The target was the minor capsid protein from Eubacteriales.

Target sequence: MSIIKALQDYLKTYGGMDMRPISEVLTDQTRENASSYALAPSGNGKTVTDIVGNKTFENNYVFYAKEAVADEIDRQENYDFLEDLSDWLDEQNDAGNLPELPGQYEAESLEVSNVLLFDIDEDGTGLYQVQIKLILTKKKG

Starting binder sequence: SNEAEALQQAILNAPPSERRYYIAKYILYIIKDNKEQLLDTGAFTKEEAEEAEKALEKYIEELEQ

Modelled complex:
Amino acid sequence: MSIIKALQDYLKTYGGMDMRPISEVLTDQTRENASSYALAPSGNGKTVTDIVGNKTFENNYVFYAKEAVADEIDRQENYDFLEDLSDWLDEQNDAGNLPELPGQYEAESLEVSNVLLFDIDEDGTGLYQVQIKLILTKKKG
Amino acid sequence: SNEAEALQQAILNAPPSERRYYIAKYILYIIKDNKEQLLDTGAFTKEEAEEAEKALEKYIEELEQ
């Protein structure tokens, strides 16, 4: 099991989202306008090792949401969904409800770091993105 | 890197019909450029990274033709 899979499983608890590989969300143009979601890694991750060998990582991800965008009501609903997701993540983080990670990895925080919306297709679906930052540690075993 | 920044700018500046292409190129670049870190942190397994790379490469090649 990978950290990205654990994070996908965690995000599904928010709303039962159809989490799929990023390549499928990007490329699937033959399906109806069903909602689908993916995580992908983002650049600029960090690793810090302390003097006893404990590692702290900043893993940056982008959450992509593929949604129907037929009119202004859909756009508002999509914005509302992303705001609700962001609020939910903040509440979970404040409550200490973080993803269970595999191996010796332990989640320290999970938060939205930047929200950026795109409309990709005027007549069909939009692709929206939310930047997510996971801070985690790995104990020297 | 300069390539990661260039791809991010391409995503932001592209017409809507081309954004998925540049997003695919960006993600492929990130996986390849950061592969050791992603595997070391457990962000992807080796198999997941290879599957994502293969699918993204195929998608990009089809669009460039």
């Amino acid at each position: 099991m990978s950290i990205i899979k654990a994070l996908q499983d965690y995000l599904k608890t928010y709303g039962g989202m159809d989490m799929r590989p990023i390549s499928e969300v990007l490329t699937d143009q033959t399906r109806e306008n069903a909602s689908s979601y993916a995580l992908a890694p983002s650049g600029n991750g960090k690793t810090v090792t302390d003097i006893v060998g404990n590692k702290t990582f900043e893993n940056n991800y982008v959450f992509y949401a593929k949604e129907a965008v037929a009119d202004e009501i859909d756009r508002q609903e999509n914005y509302d969904f992303l705001e609700d997701l962001s609020d939910w993540l903040d509440e979970q983080n404040d409550a200490g409800n973080l993803p269970e990670l595999p191996g010796q990895y332990e989640a320290e925080s999970l938060e939205v770091s930047n929200v950026l919306l795109f409309d990709i297709d005027e007549d069909g679906t939009g692709l929206y993105q939310v930047q997510i930052k996971l801070i985690l540690t790995k104990k020297k075993g | 890197s300069n390539e990661a920044e260039a791809l991010q700018q391409a995503i932001l500046n592209a017409p809507p019909s081309e954004r998925r292409y540049y997003i695919a190129k960006y993600i492929l670049y990130i996986i390849k450029d950061n592969k050791e870190q992603l595997l070391d942190t457990g962000a992807f397994t080796k198999e997941e990274a290879e599957e994502a790379e293969k699918a993204l490469e195929k998608y990009i090649e089809e669009l460039e033709q």

All structures and binding outcomes described here were computed, and none was measured.

The first variant carried A43->M in the binder's loop, where alanine made a backbone hydrogen bond with target I4. It outperformed the starting design in silico and became the parent. Methionine kept that bond and reached target P41, N59 and Y61, probably covering surface that alanine left open.

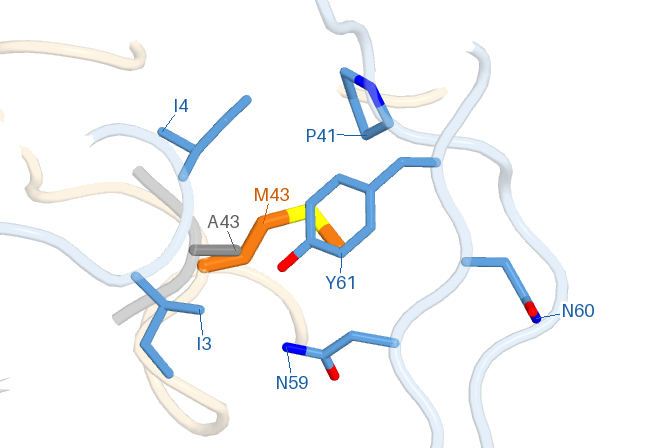
A43->M beside target I4, P41, N59 and Y61, with the old side chain gray, the new one orange and target residues blue. Each close-up shows one of several predicted models, with close polar atoms joined by dashes; some don't hold up in repeat predictions, and the text doesn't count them.

M43->R replaced that methionine, which lay against target P41, N59 and Y61. The variant ranked worse, and M43 stayed. No reliable bound arrangement was predicted, so it is only a guess that this uncharged patch accommodated a charge poorly.

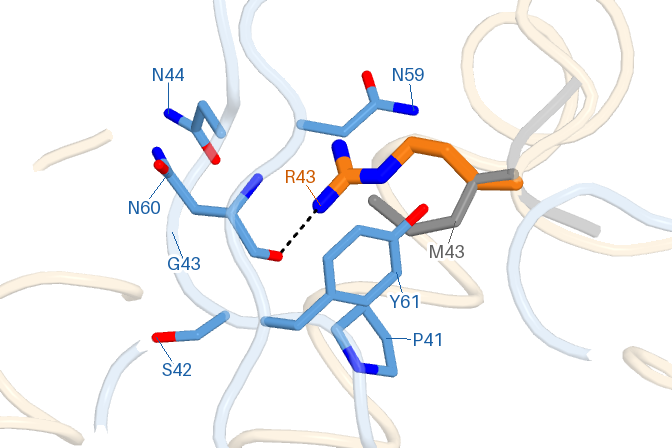
M43->R with target P41, N59 and Y61.

In helix 2, L38->F enlarged a leucine that only grazed target P41. The result was a predicted gain, and F38 was carried forward. The ring settled against P41, likely because a broad aromatic face suits proline, while binder Y26 gained hydrogen bonds to target S42 and G43.

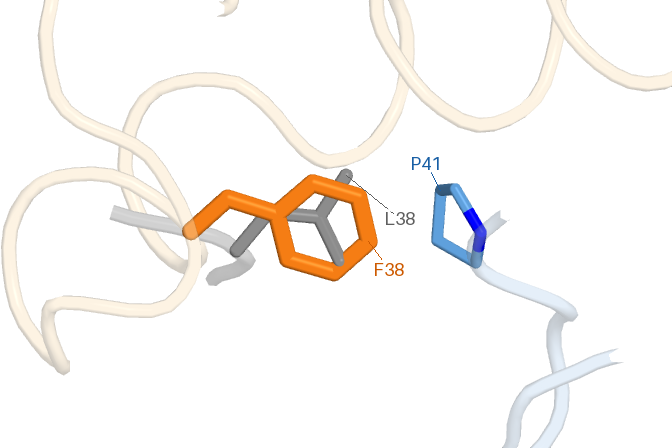
L38->F with target P41.

I30->N put an amide in place of a helix 2 isoleucine resting on target P41 and S42. It underperformed the parent in silico. Asparagine made only marginal contact there, suggesting that the site needed nonpolar bulk.

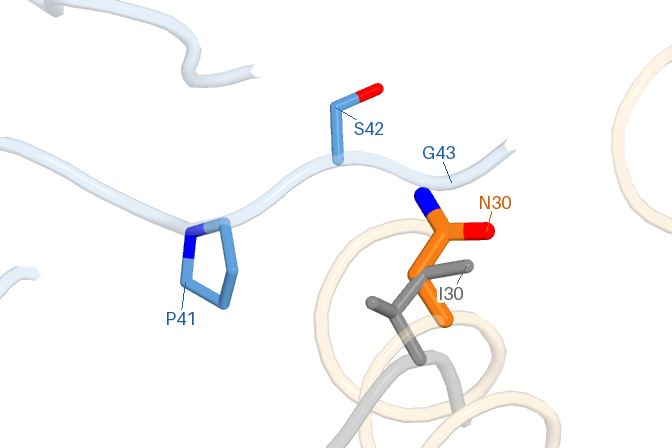
I30->N with target P41, S42 and G43.

The next variant combined R20->A, D40->E and F44->M. Binder R20 touched target L26 and hydrogen-bonded to target T125, near the like charge of target K66. Binder D40 brushed target Y105, and binder F44 covered target I4 and P41. The ranking was essentially unchanged, and the parent stayed. A20 lost most contact, E40 made a backbone hydrogen bond to target Y105, and M44 kept only target P41. The effects may have been small or may have cancelled.

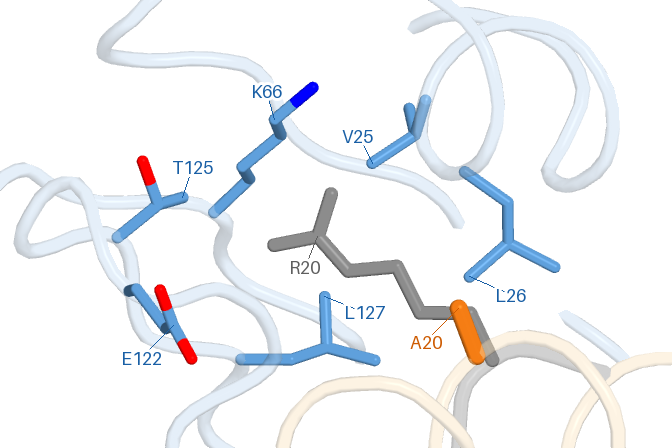
R20->A with target L26, K66 and T125.

I31->L, F44->M and E48->R were tried together. In the parent, I31 skimmed target P41, F44 contacted target I4 and P41, and E48 in helix 3 hydrogen-bonded to target S2. The predicted loss was large. L31 and M44 both met target P41, while R48 exchanged the S2 bond for contact with target I4 and a bond to target Q8. The charge reversal was a plausible cause, but it was not isolated.

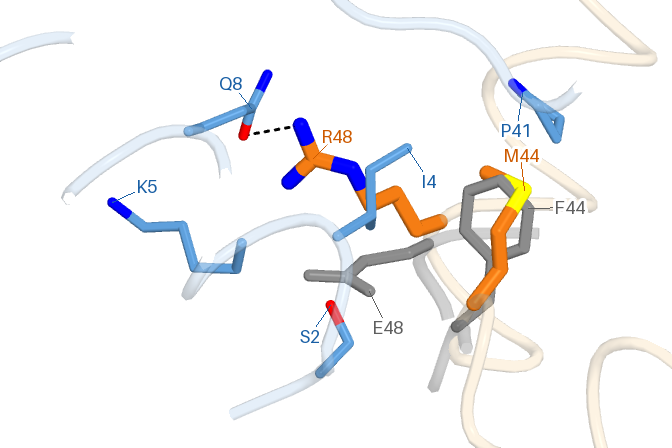
E48->R and F44->M with target S2, I4, Q8 and P41.

F44->M was then made alone, removing the loop's aromatic ring from target I4 and P41. It ranked level with the parent and was not kept. Methionine touched both only lightly, while binder M43 picked up P41, perhaps compensating. This pointed to the other mutations, or their combination with it, as the source of the preceding loss.

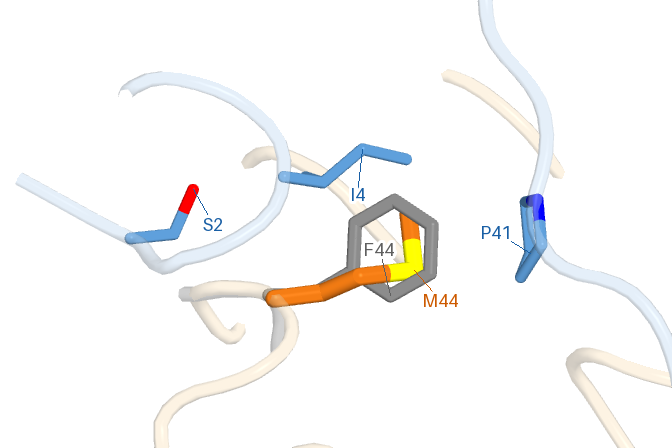
F44->M with target S2, I4 and P41.

In helix 1, I11->M changed a residue lying against target F118. The mutation was computed to be neutral and was dropped. Methionine held the same contact, so either nonpolar shape seemed to serve.

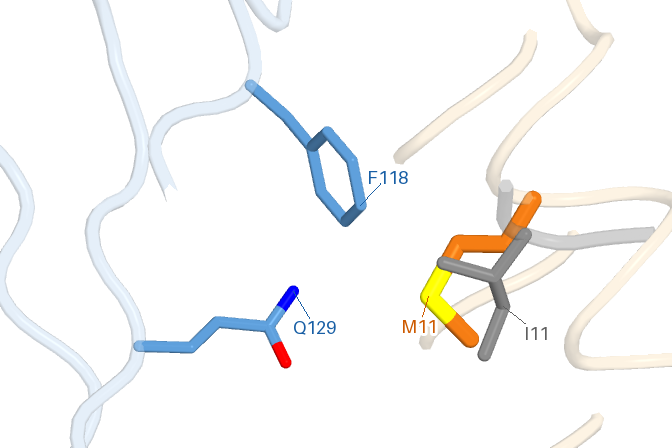
I11->M with target F118 and Q129.

Another variant joined I11->L, M43->F and F44->W. Binder I11 contacted target F118, M43 met target N59 and Y61 and bonded to the target I4 backbone, and F44 sat on target I4 and P41. The set was computed to be unfavorable. All those contacts survived and F43 added P41, although binder Y26 lost its bond to target S42. Larger rings side by side may have crowded the loop, but the contacts gave no clear explanation.

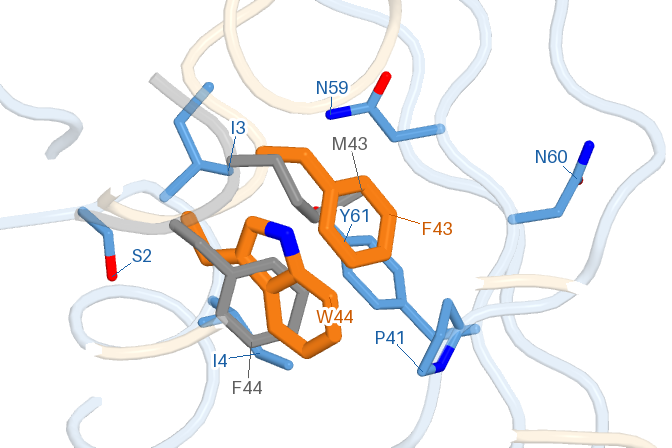
M43->F and F44->W with target I4, P41, N59 and Y61.

P16->Y replaced a proline early in helix 2 that lay at the fringe of target I120 and D121. It ranked worse. Tyrosine reached target D119 and nothing was lost elsewhere, so the cost may have come from giving up proline's rigidity near the start of the helix.

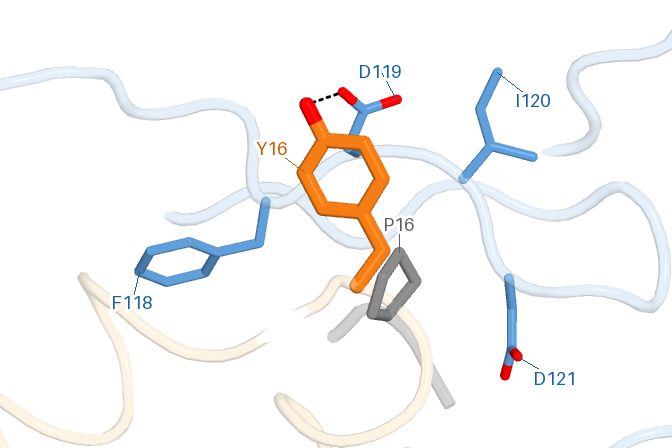
P16->Y with target D119, I120 and D121.

Further along helix 2, A24->P altered an alanine in slight contact with target L26. A predicted loss followed. Proline pressed against L26, but binder R20 lost its hold on target L26 and T125. Lacking a backbone NH, proline probably distorted the helix at this interior position.

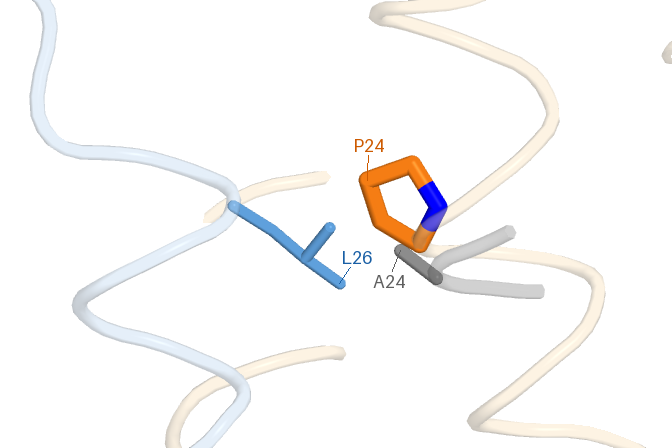
A24->P with target L26.

R19->V shortened a helix 2 arginine that scarcely reached target D119. The ranking hardly moved, and R19 was retained. Valine made nonpolar contacts with target F118 and I120, possibly offset by the loss of the bond between binder R20 and target T125 or by valine's poor fit in helices.

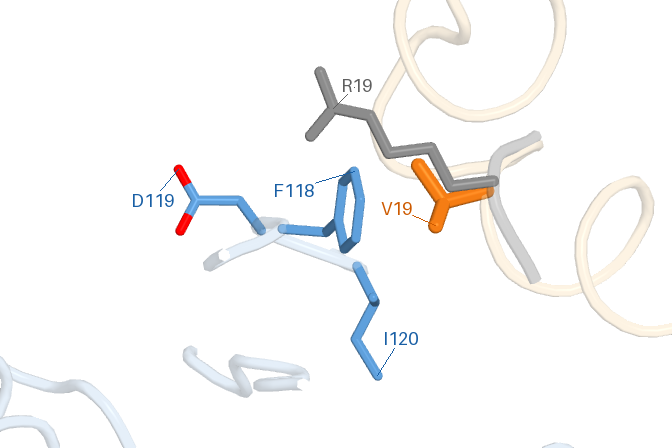
R19->V with target F118, D119 and I120.

I30->S returned to the isoleucine over target P41 and S42. This variant underperformed in silico. Serine had no persistent contact with the target, and as with asparagine, lost nonpolar packing was the likely reason.

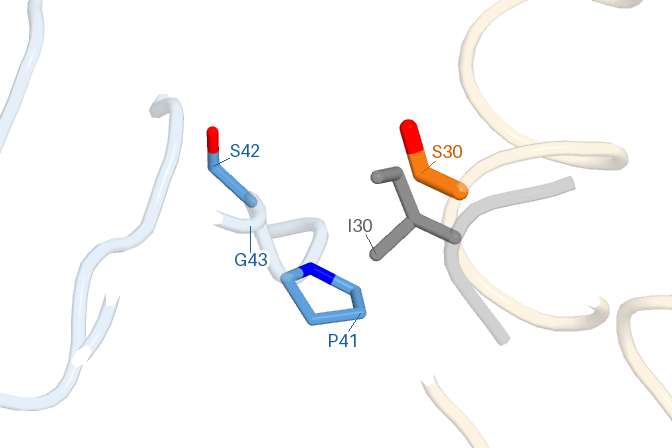
I30->S with target P41, S42 and G43.

D40->E, F44->I and Y59->A came as a set. Binder D40 grazed target Y105, F44 covered target I4 and P41, and Y59 in helix 3 leaned on target L26 and T27. The variant ranked better and became the parent. I44 kept both contacts, whereas E40 and A59 touched the target only faintly. Binder I31 closed onto target P41, and binder Q37 and T41 gained hydrogen bonds to target G45 and N59, respectively. Meanwhile, binder Y26 lost its bonds and I30 left target P41. The binder may have settled into a better overall fit, though no single mutation could be credited.

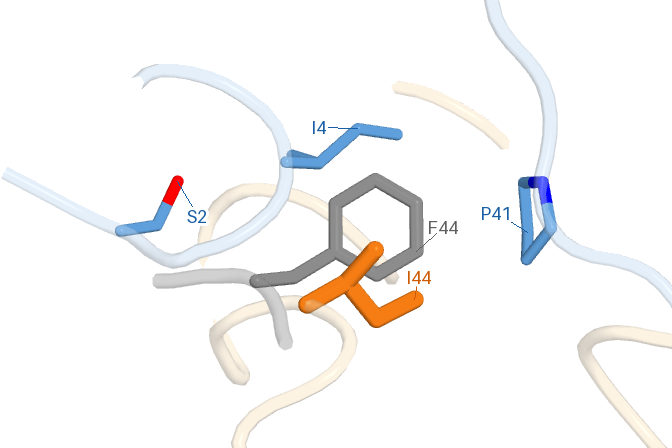
F44->I with target S2, I4 and P41.

At the end of helix 2, T41->H replaced a threonine that touched target F57 and hydrogen-bonded to target N59. The prediction showed no real change, and T41 stayed. Histidine kept both partners and added a bond to target T47, but binder M43 lost its backbone bond to target Y61, which may have evened the balance.

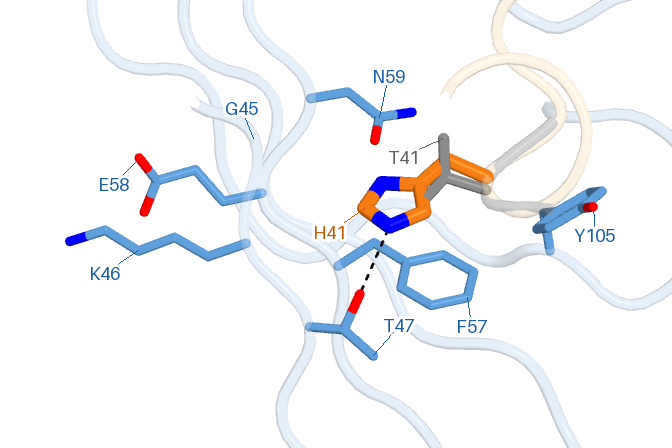
T41->H with target T47, F57 and N59.

F38->V, E48->D and E62->K were combined next. The parent's F38 lay over target P41 and S42, E48 bonded to target S2, and E62 in helix 3 brushed target T27. The variant ranked far worse. V38 lost regular contact and D48 hardly reached S2, although K62 met T27. Shortening the side chains at 38 and 48 could each have contributed.

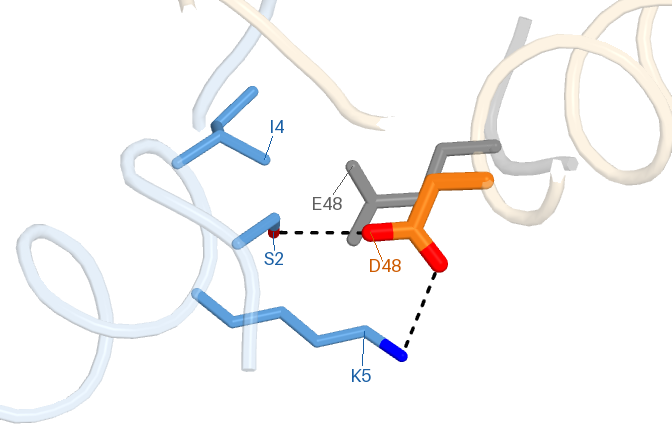
E48->D with target S2, I4 and K5.

E48->D was also tried with R19->M and E62->D. In the parent, R19 rested on target F118, E48 bonded to target S2, and E62 skimmed target T27. This set was computed to be strongly unfavorable. M19 contacted target F118 and I120, D48 kept the S2 bond and added a salt bridge to target K5, and D62 fell out of contact. Binder M43 lost its backbone bond to target Y61. These contacts did not explain so large a loss, though aspartate's weak helix preference may have mattered.

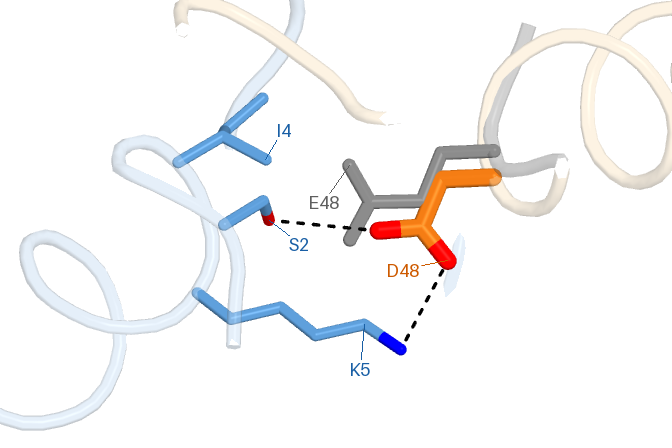
E48->D beside target S2, I4 and K5.

M43->A trimmed the loop methionine, which now touched target P41, N59, N60 and Y61 and made a backbone bond to Y61. It outperformed the parent in silico and was kept. Alanine preserved the N59 contact and the Y61 bond. Since the opposite mutation had been favorable earlier, the preferred size probably depended on how the loop sat: its backbone partner had shifted from target I4 to Y61.

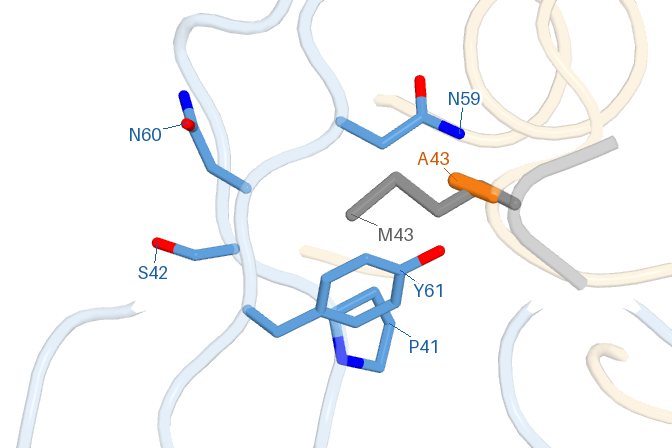
M43->A with target P41, N59, N60 and Y61.

This last variant was the best overall. It differed from the start by L38->F, D40->E, F44->I and Y59->A, ranked far better, and had a confidently predicted interface.

Final binder sequence: SNEAEALQQAILNAPPSERRYYIAKYILYIIKDNKEQFLETGAITKEEAEEAEKALEKAIEELEQ

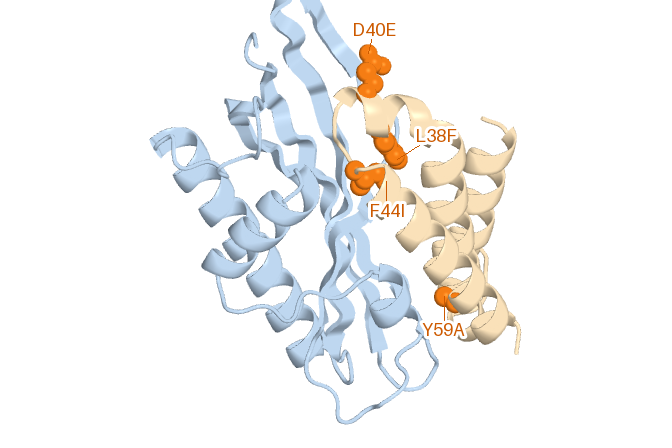
The final complex, with the target pale blue, the binder pale orange and side chains that differ from the start as orange spheres.

The predictions favored nonpolar cover around target P41 and S42, with an aromatic ring at binder position 38, isoleucine at 30 and 31, and a hydrophobic residue at 44 that also faced target I4. Binder I23 and I27 extended this surface to target I22, L26, A40 and Y64, though neither was varied, and binder I11 and L12 met target F118. Position 43 suited methionine or alanine, depending on the surrounding sequence. Polar contacts in the best model came from binder R19 and R20 near target D119 to D121, Q37 at target G45, T41 at target N59, and E48 at target S2, although positions 19, 20 and 41 tolerated substitution.

The predictions disfavored small polar residues at binder position 30, arginine at 43, proline at 24 and tyrosine at 16, as well as the combination with larger rings at both 43 and 44. They also supported keeping glutamate at 48: every large predicted loss included its replacement, though always alongside other mutations.